Interviewer: The target is a YdaS/YdaT antitoxin from an Alteromonadales toxin-antitoxin system, possibly just one domain of it, and the binder is a 92-residue minibinder.

Target sequence: MNNIAKAVKIYGGQTKLGNALGVKQASVWDWMNKYGQAPAKYITRISELTNGQVTIDELLADHVKTDKESAA

Starting binder: MSEKEEKKIKIFEEAIAEAELIIERGEKGEVDFEEFVKFIKKYGDKIDFSKYEEVIKLALKPENDPEKFADKIDLLIVILEQLREEAKEELS

Structure prediction before any mutation:
Amino acid sequence: MNNIAKAVKIYGGQTKLGNALGVKQASVWDWMNKYGQAPAKYITRISELTNGQVTIDELLADHVKTDKESAA
Amino acid sequence: MSEKEEKKIKIFEEAIAEAELIIERGEKGEVDFEEFVKFIKKYGDKIDFSKYEEVIKLALKPENDPEKFADKIDLLIVILEQLREEAKEELS
């Protein structure tokens, strides 16, 4: 489970997180299932919304993992 | 906050502001990856990025798509914000 997916679970669902960020539920679904990462511009706010249960460093780690998987 | 620590925080703020200007130009459809590399070198002598070396490495891969380039600059801004906040906490 990527860290954006953990953040969605902690916050209460894709629609709830999307509403808090001002984005559509479909965008959140894409982050979790298509891209494996949240856009960097939302990373800090996502961590805040989880009260730090998903850290900024963890959300950054999604980008590193996705990059390595794309190169393979 | 001492004058020394004030200067340290100001370096982060300057770097963040400069990165935001790079994003603004990239959003107009012109990706200037060379400018981004020069930015990293400029602040690499002043800021210890070793904690985020893997993120820096992925950000430095050439990118021609404006939206993907902007996301790479945003990664660096997140890193700079984290390092700035760690520096502030050391002052408390």
């Amino acid at each position: 489970m990527n860290n954006i997916a953990k953040a969605v679970k902690i916050y209460g669902g894709q629609t709830k997180l999307g509403n808090a960020l001002g984005v559509k539920q479909a965008s959140v679904w894409d982050w979790m299932n298509k891209y494996g990462q949240a856009p960097a511009k939302y990373i800090t706010r996502i961590s805040e919304l989880t009260n730090g249960q998903v850290t900024i460093d963890e959300l950054l780690a999604d980008h590193v993992k996705t990059d390595k998987e794309s190169a393979a | 906050m001492s004058e020394k620590e004030e200067k340290k925080i100001k370096i982060f703020e300057e770097a963040i502001a400069e990165a935001e200007l790079i994003i603004e130009r990239g959003e107009k459809g012109e990706v200037d990856f060379e400018e981004f590399v020069k930015f990293i070198k400029k602040y690499g002598d002043k800021i210890d990025f070793s904690k985020y070396e893997e993120v820096i490495k992925l950000a430095l891969k050439p990118e021609n798509d404006p939206e993907k380039f902007a996301d790479k600059i945003d990664l660096l801004i997140v890193i700079l914000e984290q390092l700035r906040e760690e520096a502030k906490e050391e002052l408390s």

What is the site like?

Designer: It is mostly helical. The target offers nonpolar surface at Ala40, Ile56, Leu60 and Val64, alongside His63 and the charged Lys41, Asp57, Asp67 and Lys68. The binder meets it with helices 3 and 4 and nearby loops. All structures and binding effects here are computed predictions, not laboratory measurements.

Interviewer: Each design makes swaps in the incumbent, the best binder so far. Gain, loss or no change from leucine 75 to serine with valine 78 to glycine?

Designer: A large predicted loss. In the incumbent's helix 4, Leu75 rests against the target's Ala40 and His63, and Val78 against its Leu60. The variant has no reliable docked position. Stripping away that nonpolar bulk probably hollows the interface, and glycine may also loosen the helix.

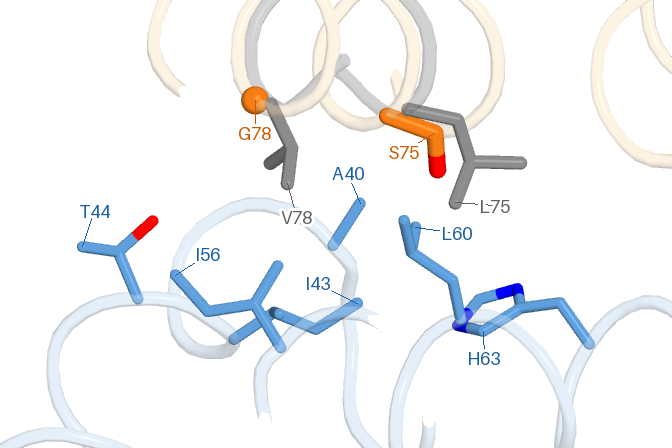
Leucine 75 to serine and valine 78 to glycine, overlaid on the earlier pose near target Ala40, Leu60 and His63, with old side chains gray, new ones orange and target residues blue. Throughout, dashed lines are the polar contacts of just the one model drawn; a bond that most other predictions lack is treated as absent in the text.

Interviewer: Would tyrosine 52 to phenylalanine with leucine 58 to alanine be worth keeping?

Designer: No, predicted binding declines. In the binder's loop, Phe52 still touches the target's Asp57 and Leu60 but lacks the hydroxyl that hydrogen-bonded to Asp57. On helix 3, Leu58 spanned the target's His63, Val64 and Asp67, while alanine reaches only Asp67. The binder's Val55 settles against Leu60 and Val64, apparently without compensating.

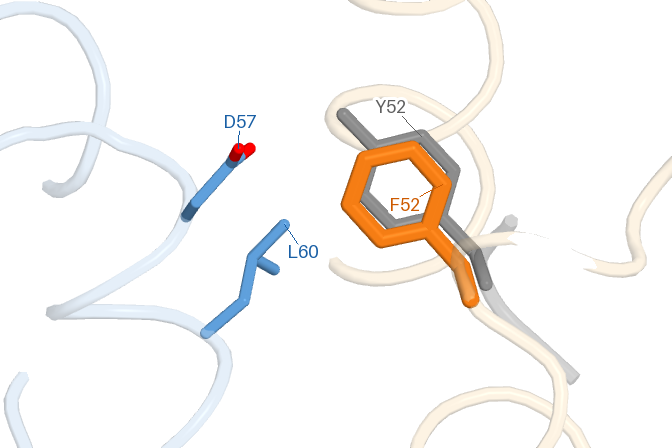
Tyrosine 52 to phenylalanine, beside target Asp57 and Leu60.

Interviewer: What would you expect from leucine 58 to aspartate with isoleucine 79 to valine?

Designer: Probably weaker binding. Asp58 gives up the target's His63 and Val64 and puts a negative charge beside its Asp67, which loses its salt bridge to the binder's Lys61. Position 79, on helix 4, only grazes the target's Leu60 either way, so I suspect the aspartate.

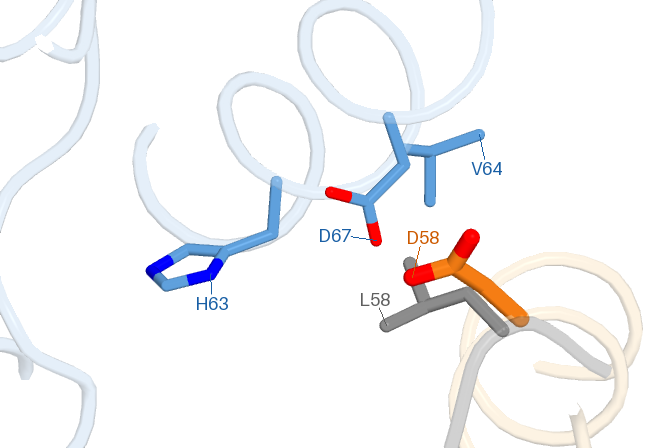
Leucine 58 to aspartate, near target His63, Val64 and Asp67.

Interviewer: Would aspartate 71 to lysine with aspartate 74 to glutamate bind better or worse than the incumbent?

Designer: Worse, by prediction. On helix 4, Asp71 hydrogen-bonded to the backbone of the target's Ala40, and Asp74 lay against Ala40 and Lys41. The longer replacements only skim those residues, and the hydrogen bond goes. The binder's Leu58 and Gln82 also lose the target's Val64 and Ile56 respectively, suggesting a shifted fit.

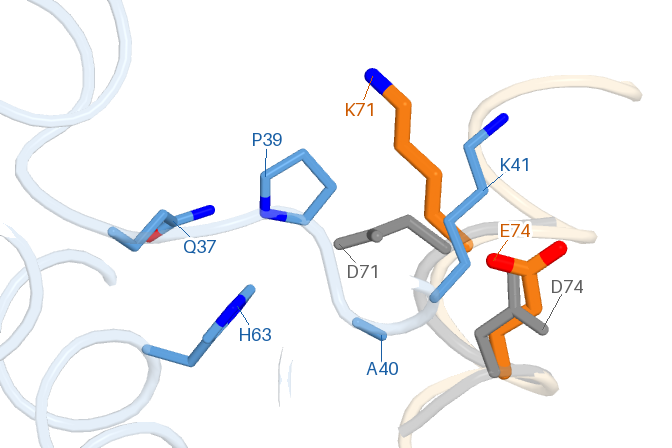
Aspartate 71 to lysine and aspartate 74 to glutamate, around target Pro39, Ala40 and Lys41.

Interviewer: Does valine 55 to tyrosine with aspartate 71 to asparagine push affinity up or down?

Designer: Down, in the model. Asn71 keeps the bond to the target's Ala40. On helix 3, where valine only brushed the target's Leu60 and Val64, Tyr55 presses against them and hydrogen-bonds to its Ala61 backbone. However, the binder's Leu58 loses the target's His63. Crowding or the lost charge at 71 could matter, but the contacts don't settle it.

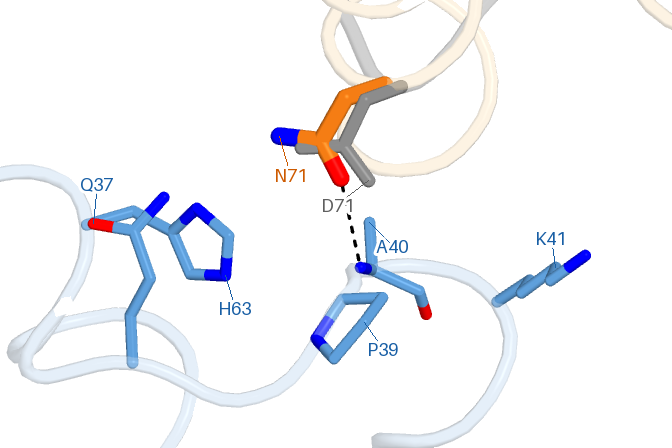
Aspartate 71 to asparagine, near target Pro39, Ala40 and Lys41.

Interviewer: Characterise the effect of glutamate 54 to valine with leucine 58 to tyrosine.

Designer: Unfavourable: predicted binding suffers. On helix 3, Val54 still touches the target's Val64 but cannot form glutamate's salt bridge to its Lys68. Tyr58 keeps the target's His63 and Asp67 but loses Val64, perhaps because a flat ring fits less well than leucine. Either swap could be responsible.

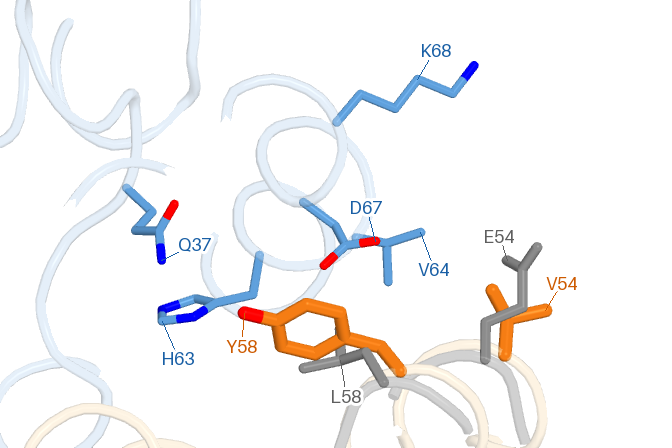
Glutamate 54 to valine and leucine 58 to tyrosine, facing target His63, Val64, Asp67 and Lys68.

Interviewer: Gain, loss or no change from aspartate 74 to glutamate with valine 78 to tryptophan?

Designer: A large loss is predicted. Asp74 sat against the target's Ala40 and Lys41, and Val78 against its Leu60, but now no trustworthy binding arrangement emerges. Tryptophan may be too big for valine's space, although Glu74 also appeared in an earlier losing design.

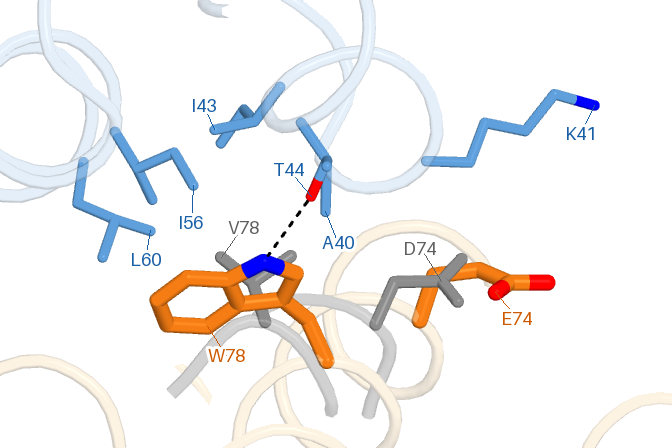
Aspartate 74 to glutamate and valine 78 to tryptophan, near target Ala40, Lys41, Ile56 and Leu60.

Interviewer: Would isoleucine 22 to leucine with phenylalanine 33 to histidine be worth adopting?

Designer: Yes, predicted binding improves, and this design becomes the incumbent. The positions lie on helices 1 and 2, and neither makes lasting contact with the target before or after. The binder's Val55 now rests against the target's Leu60. A subtle adjustment of the fold is possible, but the contacts explain little.

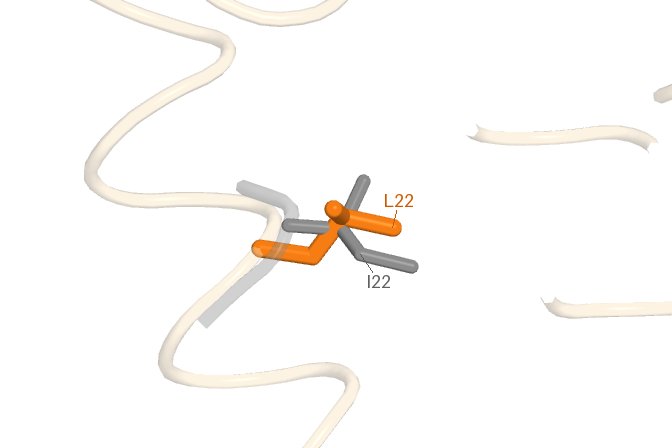
Isoleucine 22 to leucine, with no target residue close enough to draw.

Interviewer: What should glutamate 54 to glutamine with glutamate 81 to glutamine do to binding?

Designer: Probably nothing much, so the incumbent stays. Gln54 keeps the target's Val64 but drops the salt bridge to its Lys68, and the binder's Val55 slips off the target's Leu60. Position 81, on helix 4, only grazes the target's Thr44 either way. That salt bridge seems dispensable, perhaps because water competes for exposed charges.

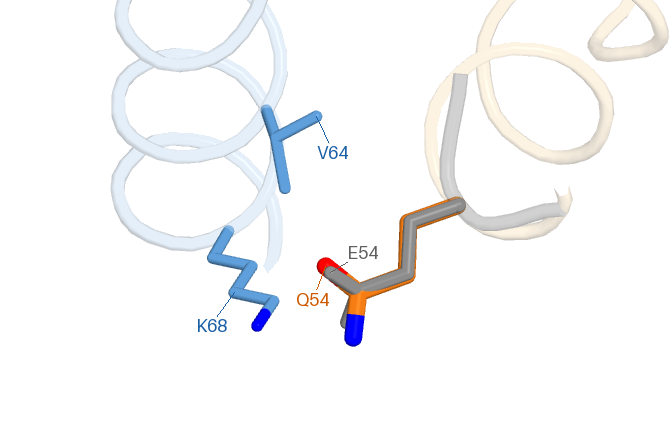
Glutamate 54 to glutamine, beside target Val64 and Lys68.

Interviewer: Would lysine 61 to asparagine with aspartate 74 to alanine bind better or worse?

Designer: Neither; it is predicted about level, and isn't kept. In the binder's loop, Asn61 loses lysine's salt bridge and hardly reaches the target's Asp67. Ala74 keeps the target's Ala40 but lets go of its Lys41. Neither original side chain looks essential.

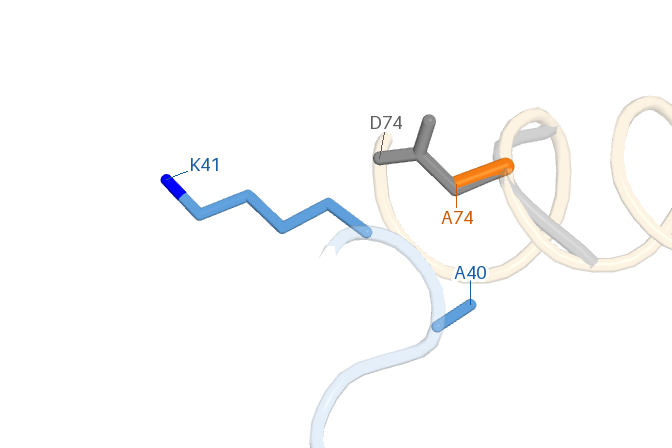
Aspartate 74 to alanine, beside target Ala40 and Lys41.

Interviewer: Does glutamate 85 to asparagine with alanine 87 to leucine move affinity up or down?

Designer: Up, by prediction, making this the new incumbent. Both sit toward the end of helix 4, with no persistent target contact in either version. Leucine might help that helix sit against the rest of the binder, but the interface contacts offer no explanation.

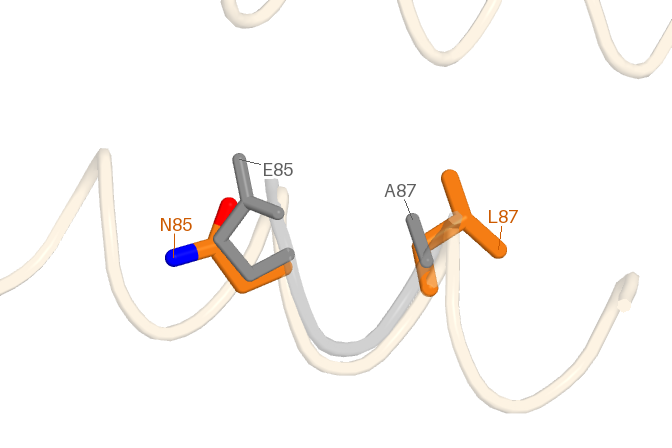
Glutamate 85 to asparagine and alanine 87 to leucine, with no target residue near enough to show.

Interviewer: How would you characterise aspartate 74 to leucine with glutamine 82 to tryptophan?

Designer: Unfavourable for modelled binding. On helix 4, Leu74 still meets the target's Ala40 and Lys41, and Trp82, like glutamine, meets its Ile56. The binder's Val78 even gains the target's Ile43 and Ile56. The contacts don't account for the decline, but extra nonpolar bulk evidently guarantees nothing.

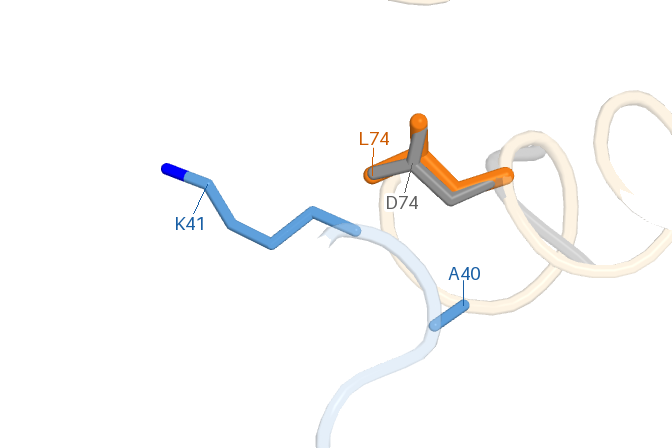
Aspartate 74 to leucine, next to target Ala40 and Lys41.

Interviewer: Gain, loss or no change from leucine 58 to isoleucine with lysine 61 to arginine?

Designer: No real change is predicted, so the incumbent stands. Ile58 covers the target's His63, Val64 and Asp67 as leucine does. Arg61 keeps the salt bridge to Asp67, though it lies less snugly against it. Conserving size at 58 and charge at 61 appears to preserve the fit.

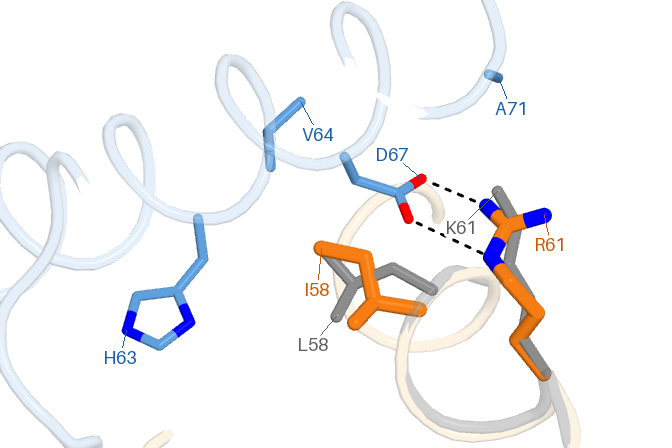
Leucine 58 to isoleucine and lysine 61 to arginine, near target His63, Val64 and Asp67.

Interviewer: Would you keep tyrosine 52 to glutamate with glutamate 54 to lysine?

Designer: No, binding is expected to decline. Glu52 loses tyrosine's hydrogen bond to the target's Asp57 and its contact with Leu60, and sets a negative charge near Asp57. Lys54 still touches the target's Val64 but faces its Lys68 with a like charge. The binder's Lys51 also loses its salt bridge to Asp57, and a new hydrogen bond there from its Gln82 seems insufficient recompense.

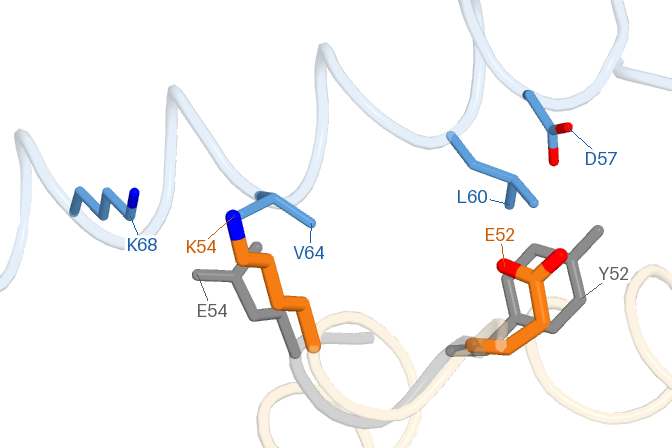
Tyrosine 52 to glutamate and glutamate 54 to lysine, facing target Asp57, Leu60, Val64 and Lys68.

Interviewer: What do you expect of aspartate 71 to leucine with valine 78 to leucine?

Designer: Probably much weaker binding. Leu71 cannot hydrogen-bond to the target's Ala40 backbone and loses steady contact altogether. Leu78 reaches the target's Ile43 and Ile56 as well as Leu60, yet the binder's Asp74 comes away from Ala40 and Lys41. A lost anchor and added bulk may together lift that end of helix 4.

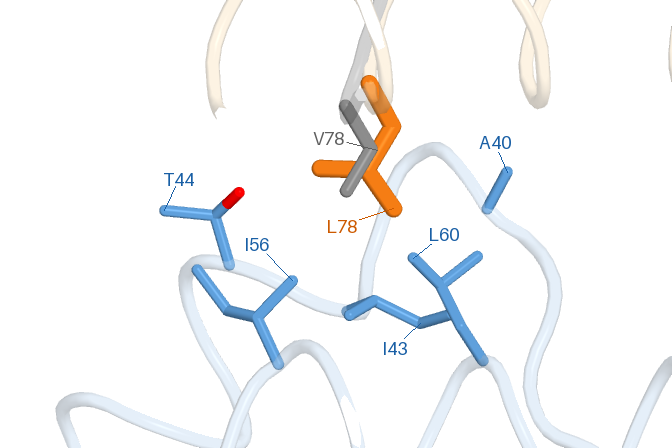
Valine 78 to leucine, among target Ile43, Ile56 and Leu60.

Interviewer: Is lysine 51 to glutamate with glutamate 81 to lysine better or worse than the incumbent?

Designer: About the same in the prediction, so it isn't adopted. Glu51 replaces a salt bridge to the target's Asp57 with a like-charge approach, and Lys81 loses a faint contact with its Thr44. Position 51 is in a loop, which may have enough freedom to tolerate the repulsion.

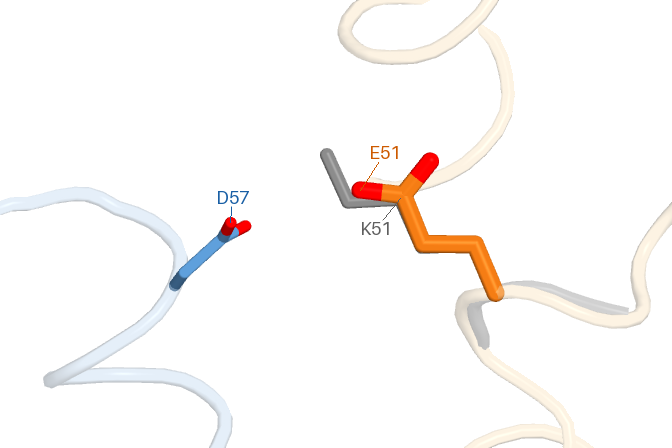
Lysine 51 to glutamate, beside target Asp57.

Interviewer: Does glutamate 54 to aspartate with leucine 58 to isoleucine push affinity up or down?

Designer: Neither direction, the model suggests, and the incumbent remains. Asp54 retains the target's Val64 and the salt bridge to its Lys68, while Ile58 again spans its His63, Val64 and Asp67. The binder's Lys61 sits less closely against Asp67, at no evident cost.

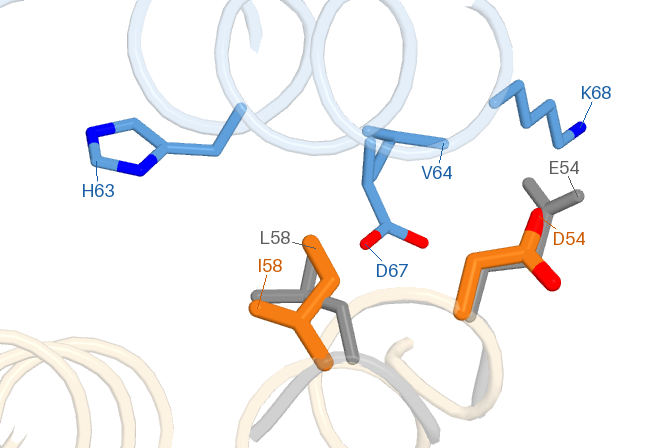
Glutamate 54 to aspartate and leucine 58 to isoleucine, facing target His63, Val64, Asp67 and Lys68.

Interviewer: Which design is best overall?

Designer: The one carrying isoleucine 22 to leucine, phenylalanine 33 to histidine, glutamate 85 to asparagine and alanine 87 to leucine. It is predicted to bind far better than the start, with a confidently modelled interface, although none of those residues steadily touches the target.

Final binder: MSEKEEKKIKIFEEAIAEAELLIERGEKGEVDHEEFVKFIKKYGDKIDFSKYEEVIKLALKPENDPEKFADKIDLLIVILEQLRNELKEELS

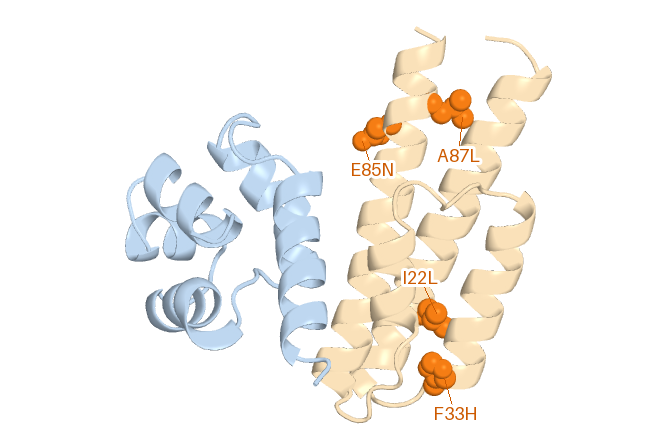
The whole final complex, with the target pale blue, the binder pale orange and side chains that differ from the start as orange spheres.

Interviewer: So what does this target want from a binder?

Designer: The swaps come in pairs, so individual roles are inferences. The predictions favor moderately sized aliphatic side chains: binder Leu75 against target Ala40 and His63, Val78 and Val55 against Leu60, and leucine or isoleucine at 58 across His63, Val64 and Asp67. They also favor binder Tyr52 hydrogen-bonding to target Asp57, and Asp71 to the Ala40 backbone.

The salt bridges from binder positions 51, 54 and 61 look negotiable, and 74 tolerates alanine. The predictions argue against shrinking or enlarging 78, adding aromatic bulk at 55, 58 or 82, and placing acids at 52 or 58, beside the target's aspartates. They favor preserving this binding face and looking for gains in the helices that support it.